Nanobody variants against a RelE/StbE family toxin

How does a binder cover a surface where oily side chains lie among charged ones? That is the problem at this site on an addiction module toxin of the RelE/StbE family, from Pseudomonadota. Burying hydrocarbon is generally favorable, while stripping water from a charge is costly unless a partner replaces it. All structures and outcomes here are computed predictions, and none has been tested experimentally.

Target sequence: MKRLQWDDRALADLEDIATYLAADSPNAARRVVGDIRAVALLLETSPLFGRKTSKPLVRKLVLFRRPYILTYAVEGDEVRILSVIHQRRNRH

Starting nanobody sequence: DVQLVESGGGLVQPGGSLRLSCAASESIIRGYIMAWYRQGPGEQRELVAVITIGGQPDYADSVKGRFTISRDNAKNMVYLLMSNLRPEDTAVYYCNRNSKAPWGQGTQVTVSS

Co-folded model of the target and the binder:
Amino acid sequence: MKRLQWDDRALADLEDIATYLAADSPNAARRVVGDIRAVALLLETSPLFGRKTSKPLVRKLVLFRRPYILTYAVEGDEVRILSVIHQRRNRH
Amino acid sequence: DVQLVESGGGLVQPGGSLRLSCAASESIIRGYIMAWYRQGPGEQRELVAVITIGGQPDYADSVKGRFTISRDNAKNMVYLLMSNLRPEDTAVYYCNRNSKAPWGQGTQVTVSS
Repeated sequence: MKRLQWDDRALADLEDIATYLAADSPNAARRVVGDIRAVALLLETSPLFGRKTSKPLVRKLVLFRRPYILTYAVEGDEVRILSVIHQRRNRH
Repeated sequence: DVQLVESGGGLVQPGGSLRLSCAASESIIRGYIMAWYRQGPGEQRELVAVITIGGQPDYADSVKGRFTISRDNAKNMVYLLMSNLRPEDTAVYYCNRNSKAPWGQGTQVTVSS
């Protein structure tokens, strides 16, 4: 079983997401952060689920339809979450 | 004590569709991420679809656009609607409540002309 680790940057990203969402909806903030954490835990047993990137050990997982992009590295016995980015795009 | 039973597999032609079902014996699946995995002959089991506690789906690249995962918490059911099936989708399909729960028997999907 791979060991899940969170880089300090990724934890800070989660806090930023939670703060941003909670300004409008505390329930949405809890749900989204909880879902991100839960999907990250699946990577302990399914580390190849995300897409490969140009960096050999780094993968990304695009979550939800407002994409949160979870970037992570798989190395040895670890899955290390590197960042979680919320990208906003223009909508019709 | 939770048991997950997969069903709905079968033999289909390329381009066909199937809907797989995953029935939970009890417990609210709403509190869990639910996932579908598959294992082809001589292959490792791979995660193909996930549906989060909040109901948001995600998919492996190999099935994106063709498979749809959904859940019905009231019935303790999870579904995988498979469309535009291809021979490489041939596998035993398993659902799982989390990555550490025991595996069920799975349901065989065979896609052949």

Residues are numbered sequentially along each chain, without an antibody numbering scheme. Substitutions are always in the binder, and each variant is built from and compared with the current lead, the best design so far.

1. I33→P changes a CDR1 isoleucine that rests against the target's helical A38, V39 and L42. Is there reason to worry about binding? Yes, it is predicted to worsen. The variant cannot be placed reliably on the target, so its contacts are unknown. Proline has less reach than isoleucine and restricts the backbone, and either could spoil the fit. The starting design remains the current lead.

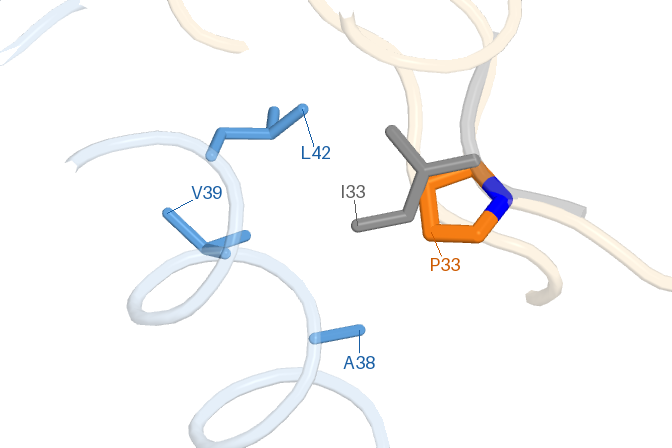
I33→P is overlaid on the earlier pose near target A38, V39 and L42, with the old side chain gray, the new one orange and target residues blue. The close-ups each come from a single predicted structure, whose polar contacts are dashed; the text counts only contacts that most of the models share.

2. S99→I and K100→D alter CDR3, where the serine hydrogen bonds to target T45 and the lysine has no steady partner. With only these differences, would binding stay the same? No, it is expected to decrease. No dependable binding geometry emerges. Losing the hydroxyl or reversing the charge could be responsible, but this variant cannot separate them. Neither is kept.

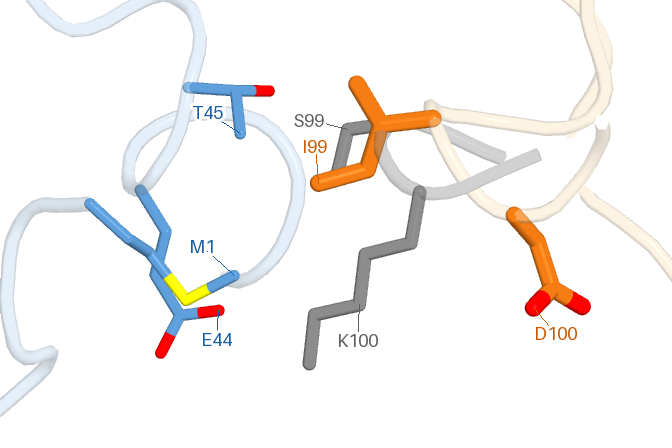
S99→I and K100→D are overlaid on the earlier pose beside target M1, E44 and T45.

3. D58→L replaces a CDR2 aspartate that only grazes target F49, L61, V62 and L63. Does it compromise recognition? No, predicted recognition improves greatly. The leucine settles against target V39, F49 and L63. A carboxylate is costly to bury among these nonpolar groups, so the gain probably comes from exchanging it for hydrocarbon of similar shape. This variant becomes the current lead.

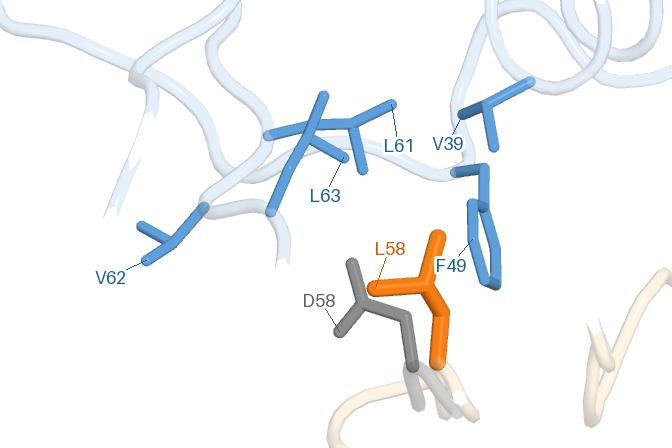
D58→L is shown with target V39, F49, L61, V62 and L63.

4. T52→W and Y59→L both fall in CDR2. The threonine hydrogen bonds to target D35 and lies against it and F64, while the tyrosine brushes target F49. Where does this variant land relative to the current lead? Far below it, in the prediction. The tryptophan contacts target D35, V39 and F64 without the hydrogen bond, and the new leucine stays peripheral. Binder I33 loses target A38 and V39, and binder L58 also loses V39, suggesting that the bulky ring displaces its neighbors. Both substitutions are dropped.

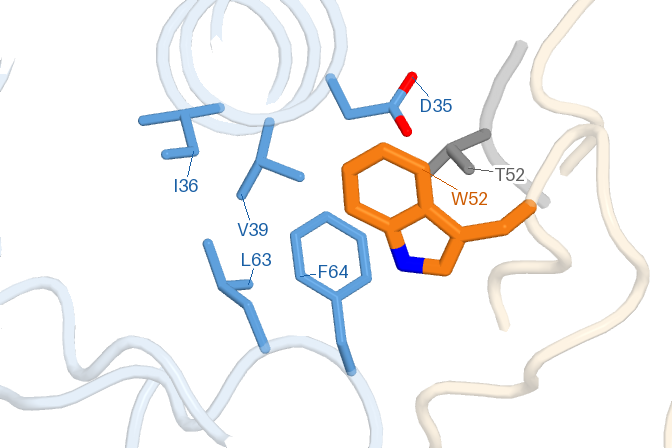
T52→W is shown with target D35, I36, V39, L63 and F64.

5. S99→R replaces the CDR3 serine that touches and hydrogen bonds to target T45. Does it tighten or loosen the modelled complex? Neither, to any clear degree. The arginine still lies against T45 and forms a salt bridge with target E44, but the hydrogen bond is gone. One polar interaction seems to offset the other, and the current lead keeps serine.

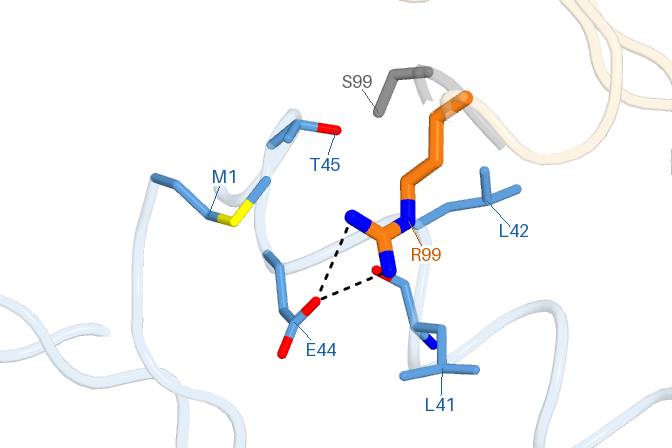
S99→R is shown with target M1, L41, L42, E44 and T45.

6. K100→D reverses the charge of a CDR3 lysine that, in the current lead, forms a salt bridge with target E44. Should we fear for binding? No, the prediction leaves it about the same. The aspartate finds no steady contact, so the bridge appears to contribute little, perhaps because water competes for both charges. This casts suspicion on S99→I in variant 2, although the background there differs. Lysine stays.

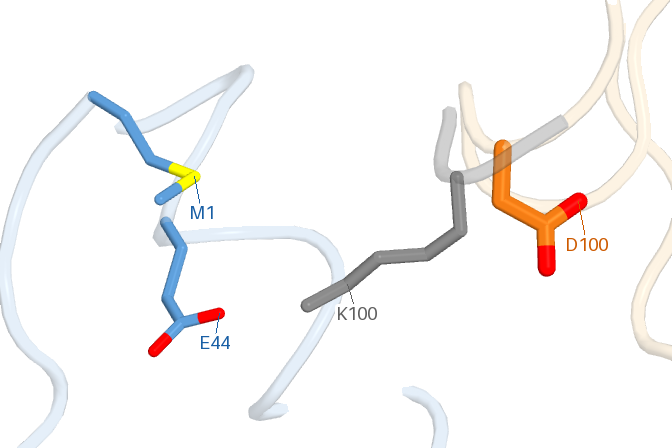
K100→D is shown with target M1 and E44.

7. L58→D replaces the CDR2 leucine lying against target V39, F49 and L63, and N98→F replaces a CDR3 asparagine touching target L42. If nothing else changed, would binding hold steady? No, it is predicted to fall sharply. The model finds no trustworthy arrangement of the complex. Returning a charge to the nonpolar patch is a likely cause, though the larger side chain at binder position 98 may contribute. Neither substitution is carried forward.

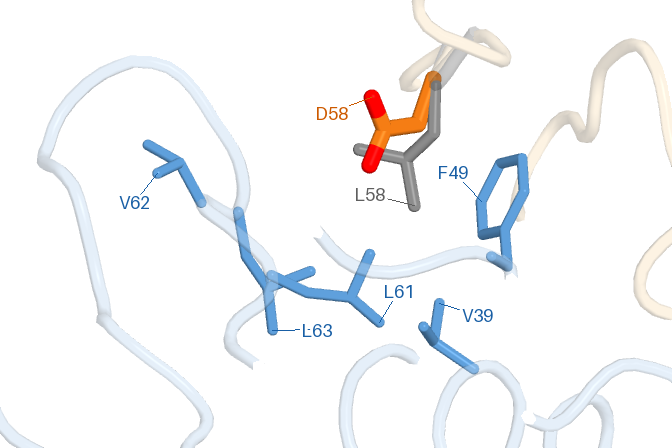
L58→D is overlaid on the earlier pose among target V39, F49, L61, V62 and L63.

8. Y59→L, now alone, changes the CDR2 tyrosine that skims target F49. Is recognition compromised? No, computed recognition is essentially unaffected. Leucine makes the same marginal contact, as suits a position at the edge of the interface. That points to T52→W as the likely source of the large loss in variant 4. The current lead is unchanged.

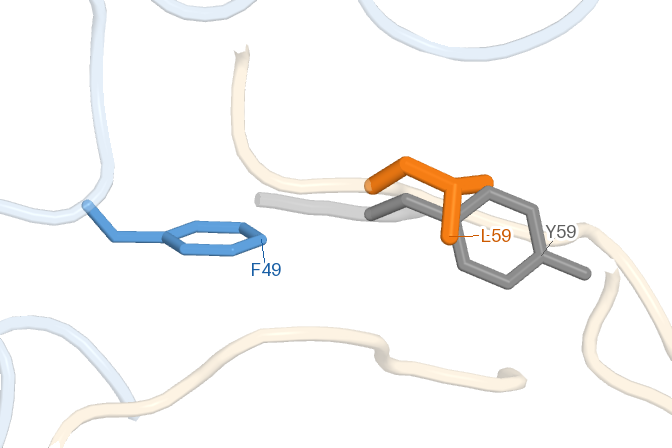
Y59→L is shown with target F49.

9. G54→R adds a long, positive side chain to a CDR2 position that scarcely reaches target D35. Where does the variant rank against the current lead? It is predicted to fall below it. The arginine lies against target R31, bringing like charges together. Repulsion is a plausible explanation, and losing glycine's backbone freedom may also strain the loop. Glycine is retained.

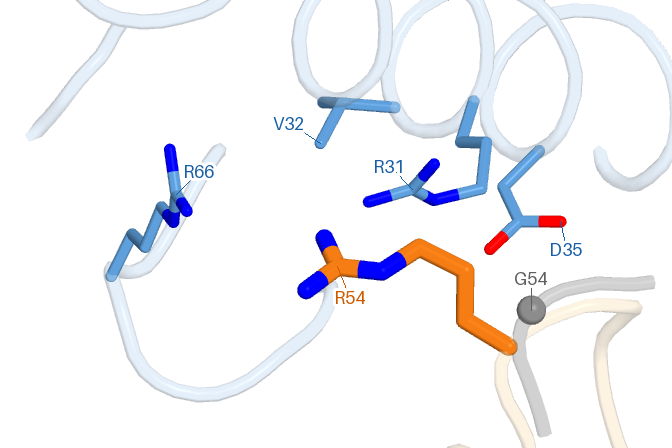
G54→R is shown with target R31, V32, D35 and R66.

10. I53→T and Y59→H change CDR2 residues that make only glancing contact, with target D35 and F49 respectively. In the model, does the pair tighten or loosen the complex? It tightens it. The threonine rests on D35 and hydrogen bonds to it, while the histidine remains marginal and binder N98 loses contact with target L42. A hydroxyl suits a carboxylate, making threonine the likelier contributor, but neither substitution is tested alone. Both enter the current lead.

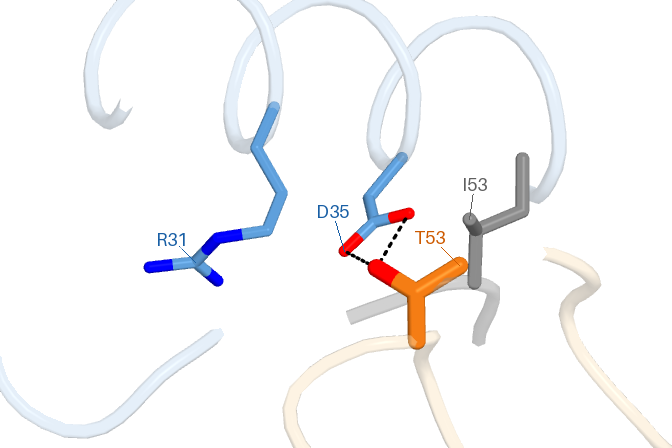
I53→T is shown with target R31 and D35.

11. L58→D, by itself, removes the CDR2 leucine that meets target V39, F49 and L63. Is concern for binding warranted? Yes, binding is expected to weaken. The aspartate merely skirts target F49, L61 and V62. This mirrors variant 3 in direction and supports the inference that the patch prefers hydrocarbon to charge. Leucine stays.

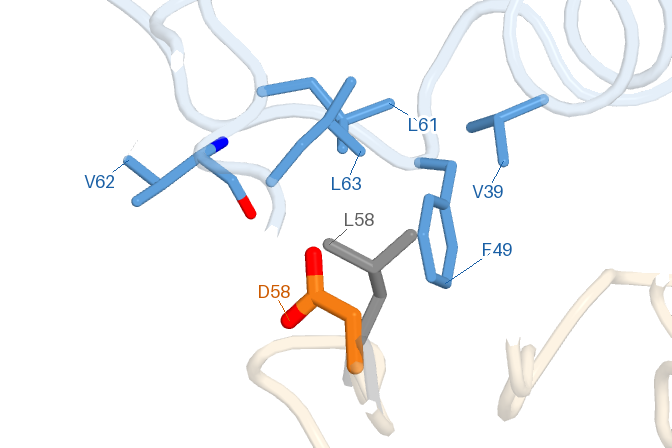
L58→D is shown with target V39, F49, L61, V62 and L63.

12. Q56→V replaces a CDR2 glutamine that leans on target F64. Were this the only difference, would binding remain the same? Yes, approximately, according to the prediction. Valine also meets F64, so a more hydrophobic side chain appears to offer no advantage here. The current lead keeps glutamine.

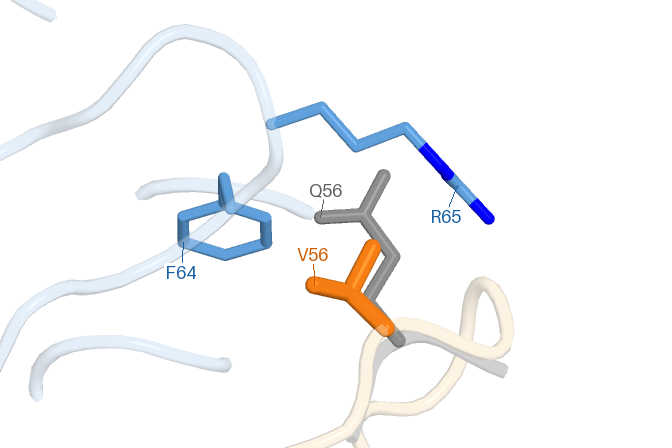
Q56→V is shown with target F64 and R65.

13. T52→D and L58→D put acids in CDR2, where the threonine sits against target D35 and F64 and the leucine against target V39, F49 and L63. Do they compromise recognition? Yes, predicted recognition suffers severely. Binder D52 keeps the threonine's neighbors but brings its negative charge close to target D35, while binder D58 trades the leucine's contacts for target F64. The loss exceeds that from L58→D alone, suggesting an added cost from repulsion. Neither is kept.

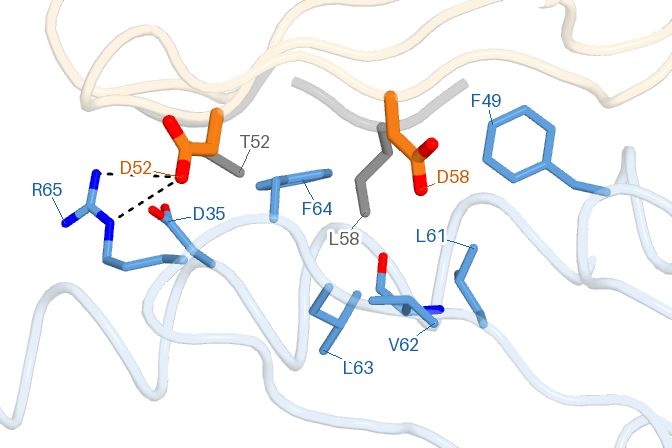
T52→D and L58→D are shown with target D35, F49, L61, V62, L63, F64 and R65.

14. T53→Y exchanges the CDR2 threonine that touches and hydrogen bonds to target D35 for an aromatic residue. Where does this variant stand beside the current lead? The model places it lower. Tyrosine makes no lasting target contact, and although binder N98 regains target L42, that does not compensate. The tyrosine hydroxyl probably sits too far from the backbone to serve D35. Threonine stays.

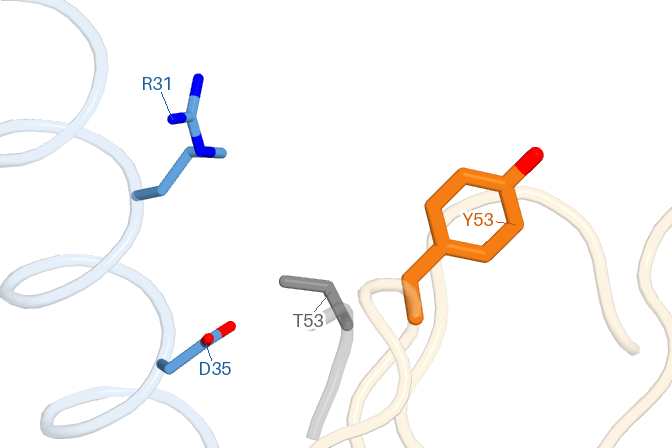
T53→Y is shown with target R31 and D35.

15. V50→R replaces a CDR2 valine nestled against target L42 and F49, and S99→D replaces the CDR3 serine, now only lightly touching target L42 and T45. Does the computed complex tighten or loosen? It loosens greatly. No reliable placement is found, so there are no new contacts to interpret. A long, charged arginine probably fits poorly in the valine's nonpolar space, but the aspartate could share the blame. Both are discarded.

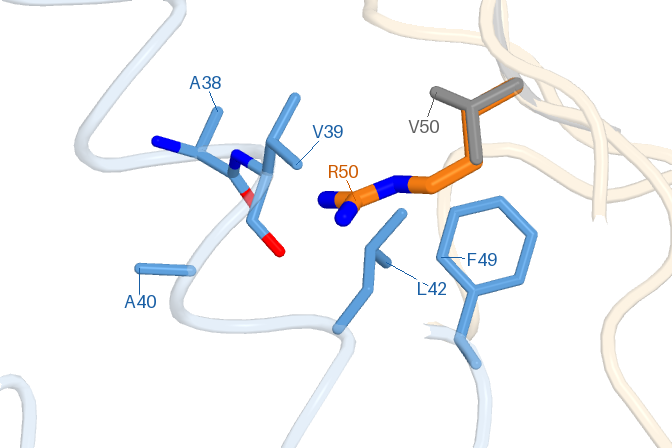
V50→R is overlaid on the earlier pose near target A38, V39, A40, L42 and F49.

16. Q56→S shortens the CDR2 glutamine resting on target F64. Should we worry about binding? No, it is predicted to improve. Serine still touches F64, as glutamine and valine do, so the contacts do not explain the gain. This variant becomes the current lead.

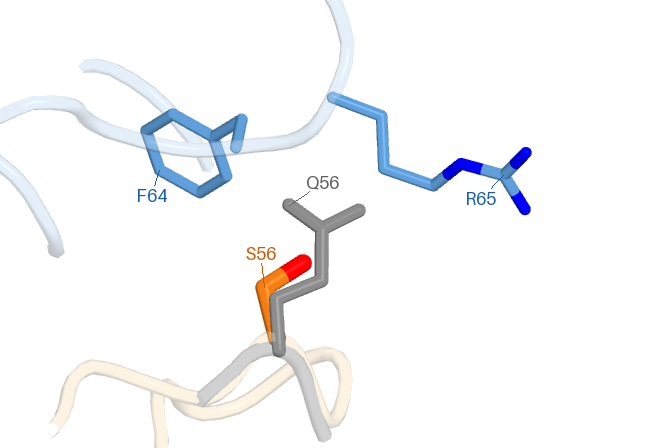
Q56→S is shown with target F64 and R65.

17. T52→D and L58→D are now made alongside binder S56. In this CDR2, the threonine contacts target D35 and F64, and the leucine contacts target F49 and L63. Would binding stay level with just these changes? No, it is expected to drop steeply. Binder D52 again lies against target F64 and the like-charged D35, while binder D58 hardly reaches target F49, L61 and V62. Repulsion and lost nonpolar contact remain the likely reasons, and the pair is not adopted.

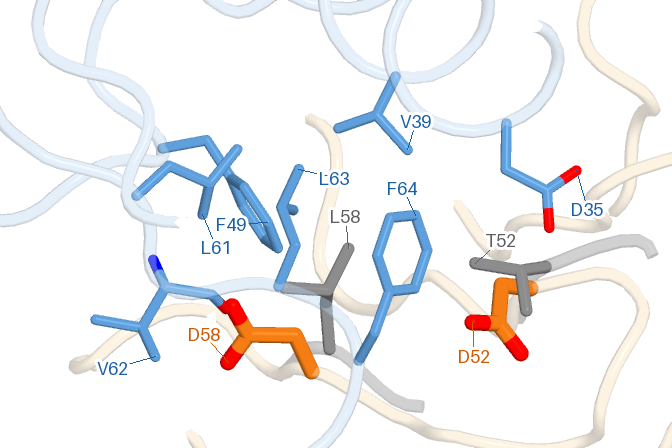
T52→D and L58→D are shown with target D35, V39, F49, L61, V62, L63 and F64.

The best design overall is variant 16, which carries I53→T, Q56→S, D58→L and Y59→H. It ranks far above the starting nanobody, and its interface is predicted with confidence.

Final sequence: DVQLVESGGGLVQPGGSLRLSCAASESIIRGYIMAWYRQGPGEQRELVAVITTGGSPLHADSVKGRFTISRDNAKNMVYLLMSNLRPEDTAVYYCNRNSKAPWGQGTQVTVSS

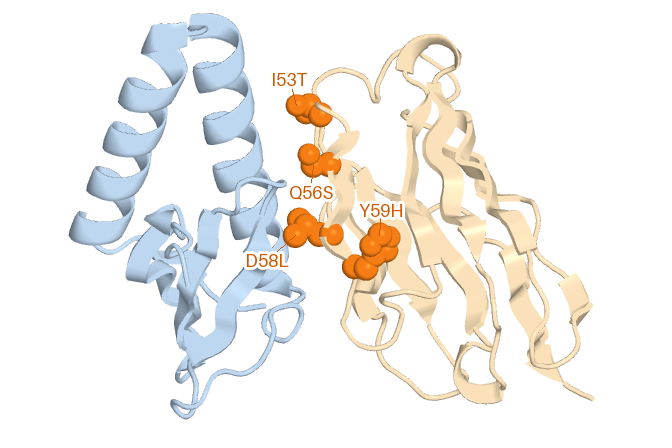
The whole final complex is shown with the target pale blue, the binder pale orange and the side chains that differ from the start as orange spheres.

What, then, does this target want from a binder? The predictions favor a nonpolar center built from moderately sized side chains. Binder I33 covers target A38, V39 and L42, binder V50 and framework L47 meet target L42 and F49, and binder L58 lies against target F49 and L63. Leucine in place of aspartate at position 58 has the clearest support, since that exchange is tested alone in both directions.

Beside this center, the predictions favor small hydroxyl-bearing residues in CDR2: T52 against target D35 and F64, T53 hydrogen bonding to D35, and S56 against F64. The edges seem more tolerant. Binder position 59 accepts leucine, and although binder S99 and K100 pair with target T45 and E44, S99→R and K100→D each make little difference alone.

The predictions argue against charge at binder position 58, proline at 33, arginine at 54 beside target R31, and tyrosine at 53. Paired substitutions suggest, less directly, avoiding a bulky ring or an acid at binder position 52 and arginine at 50.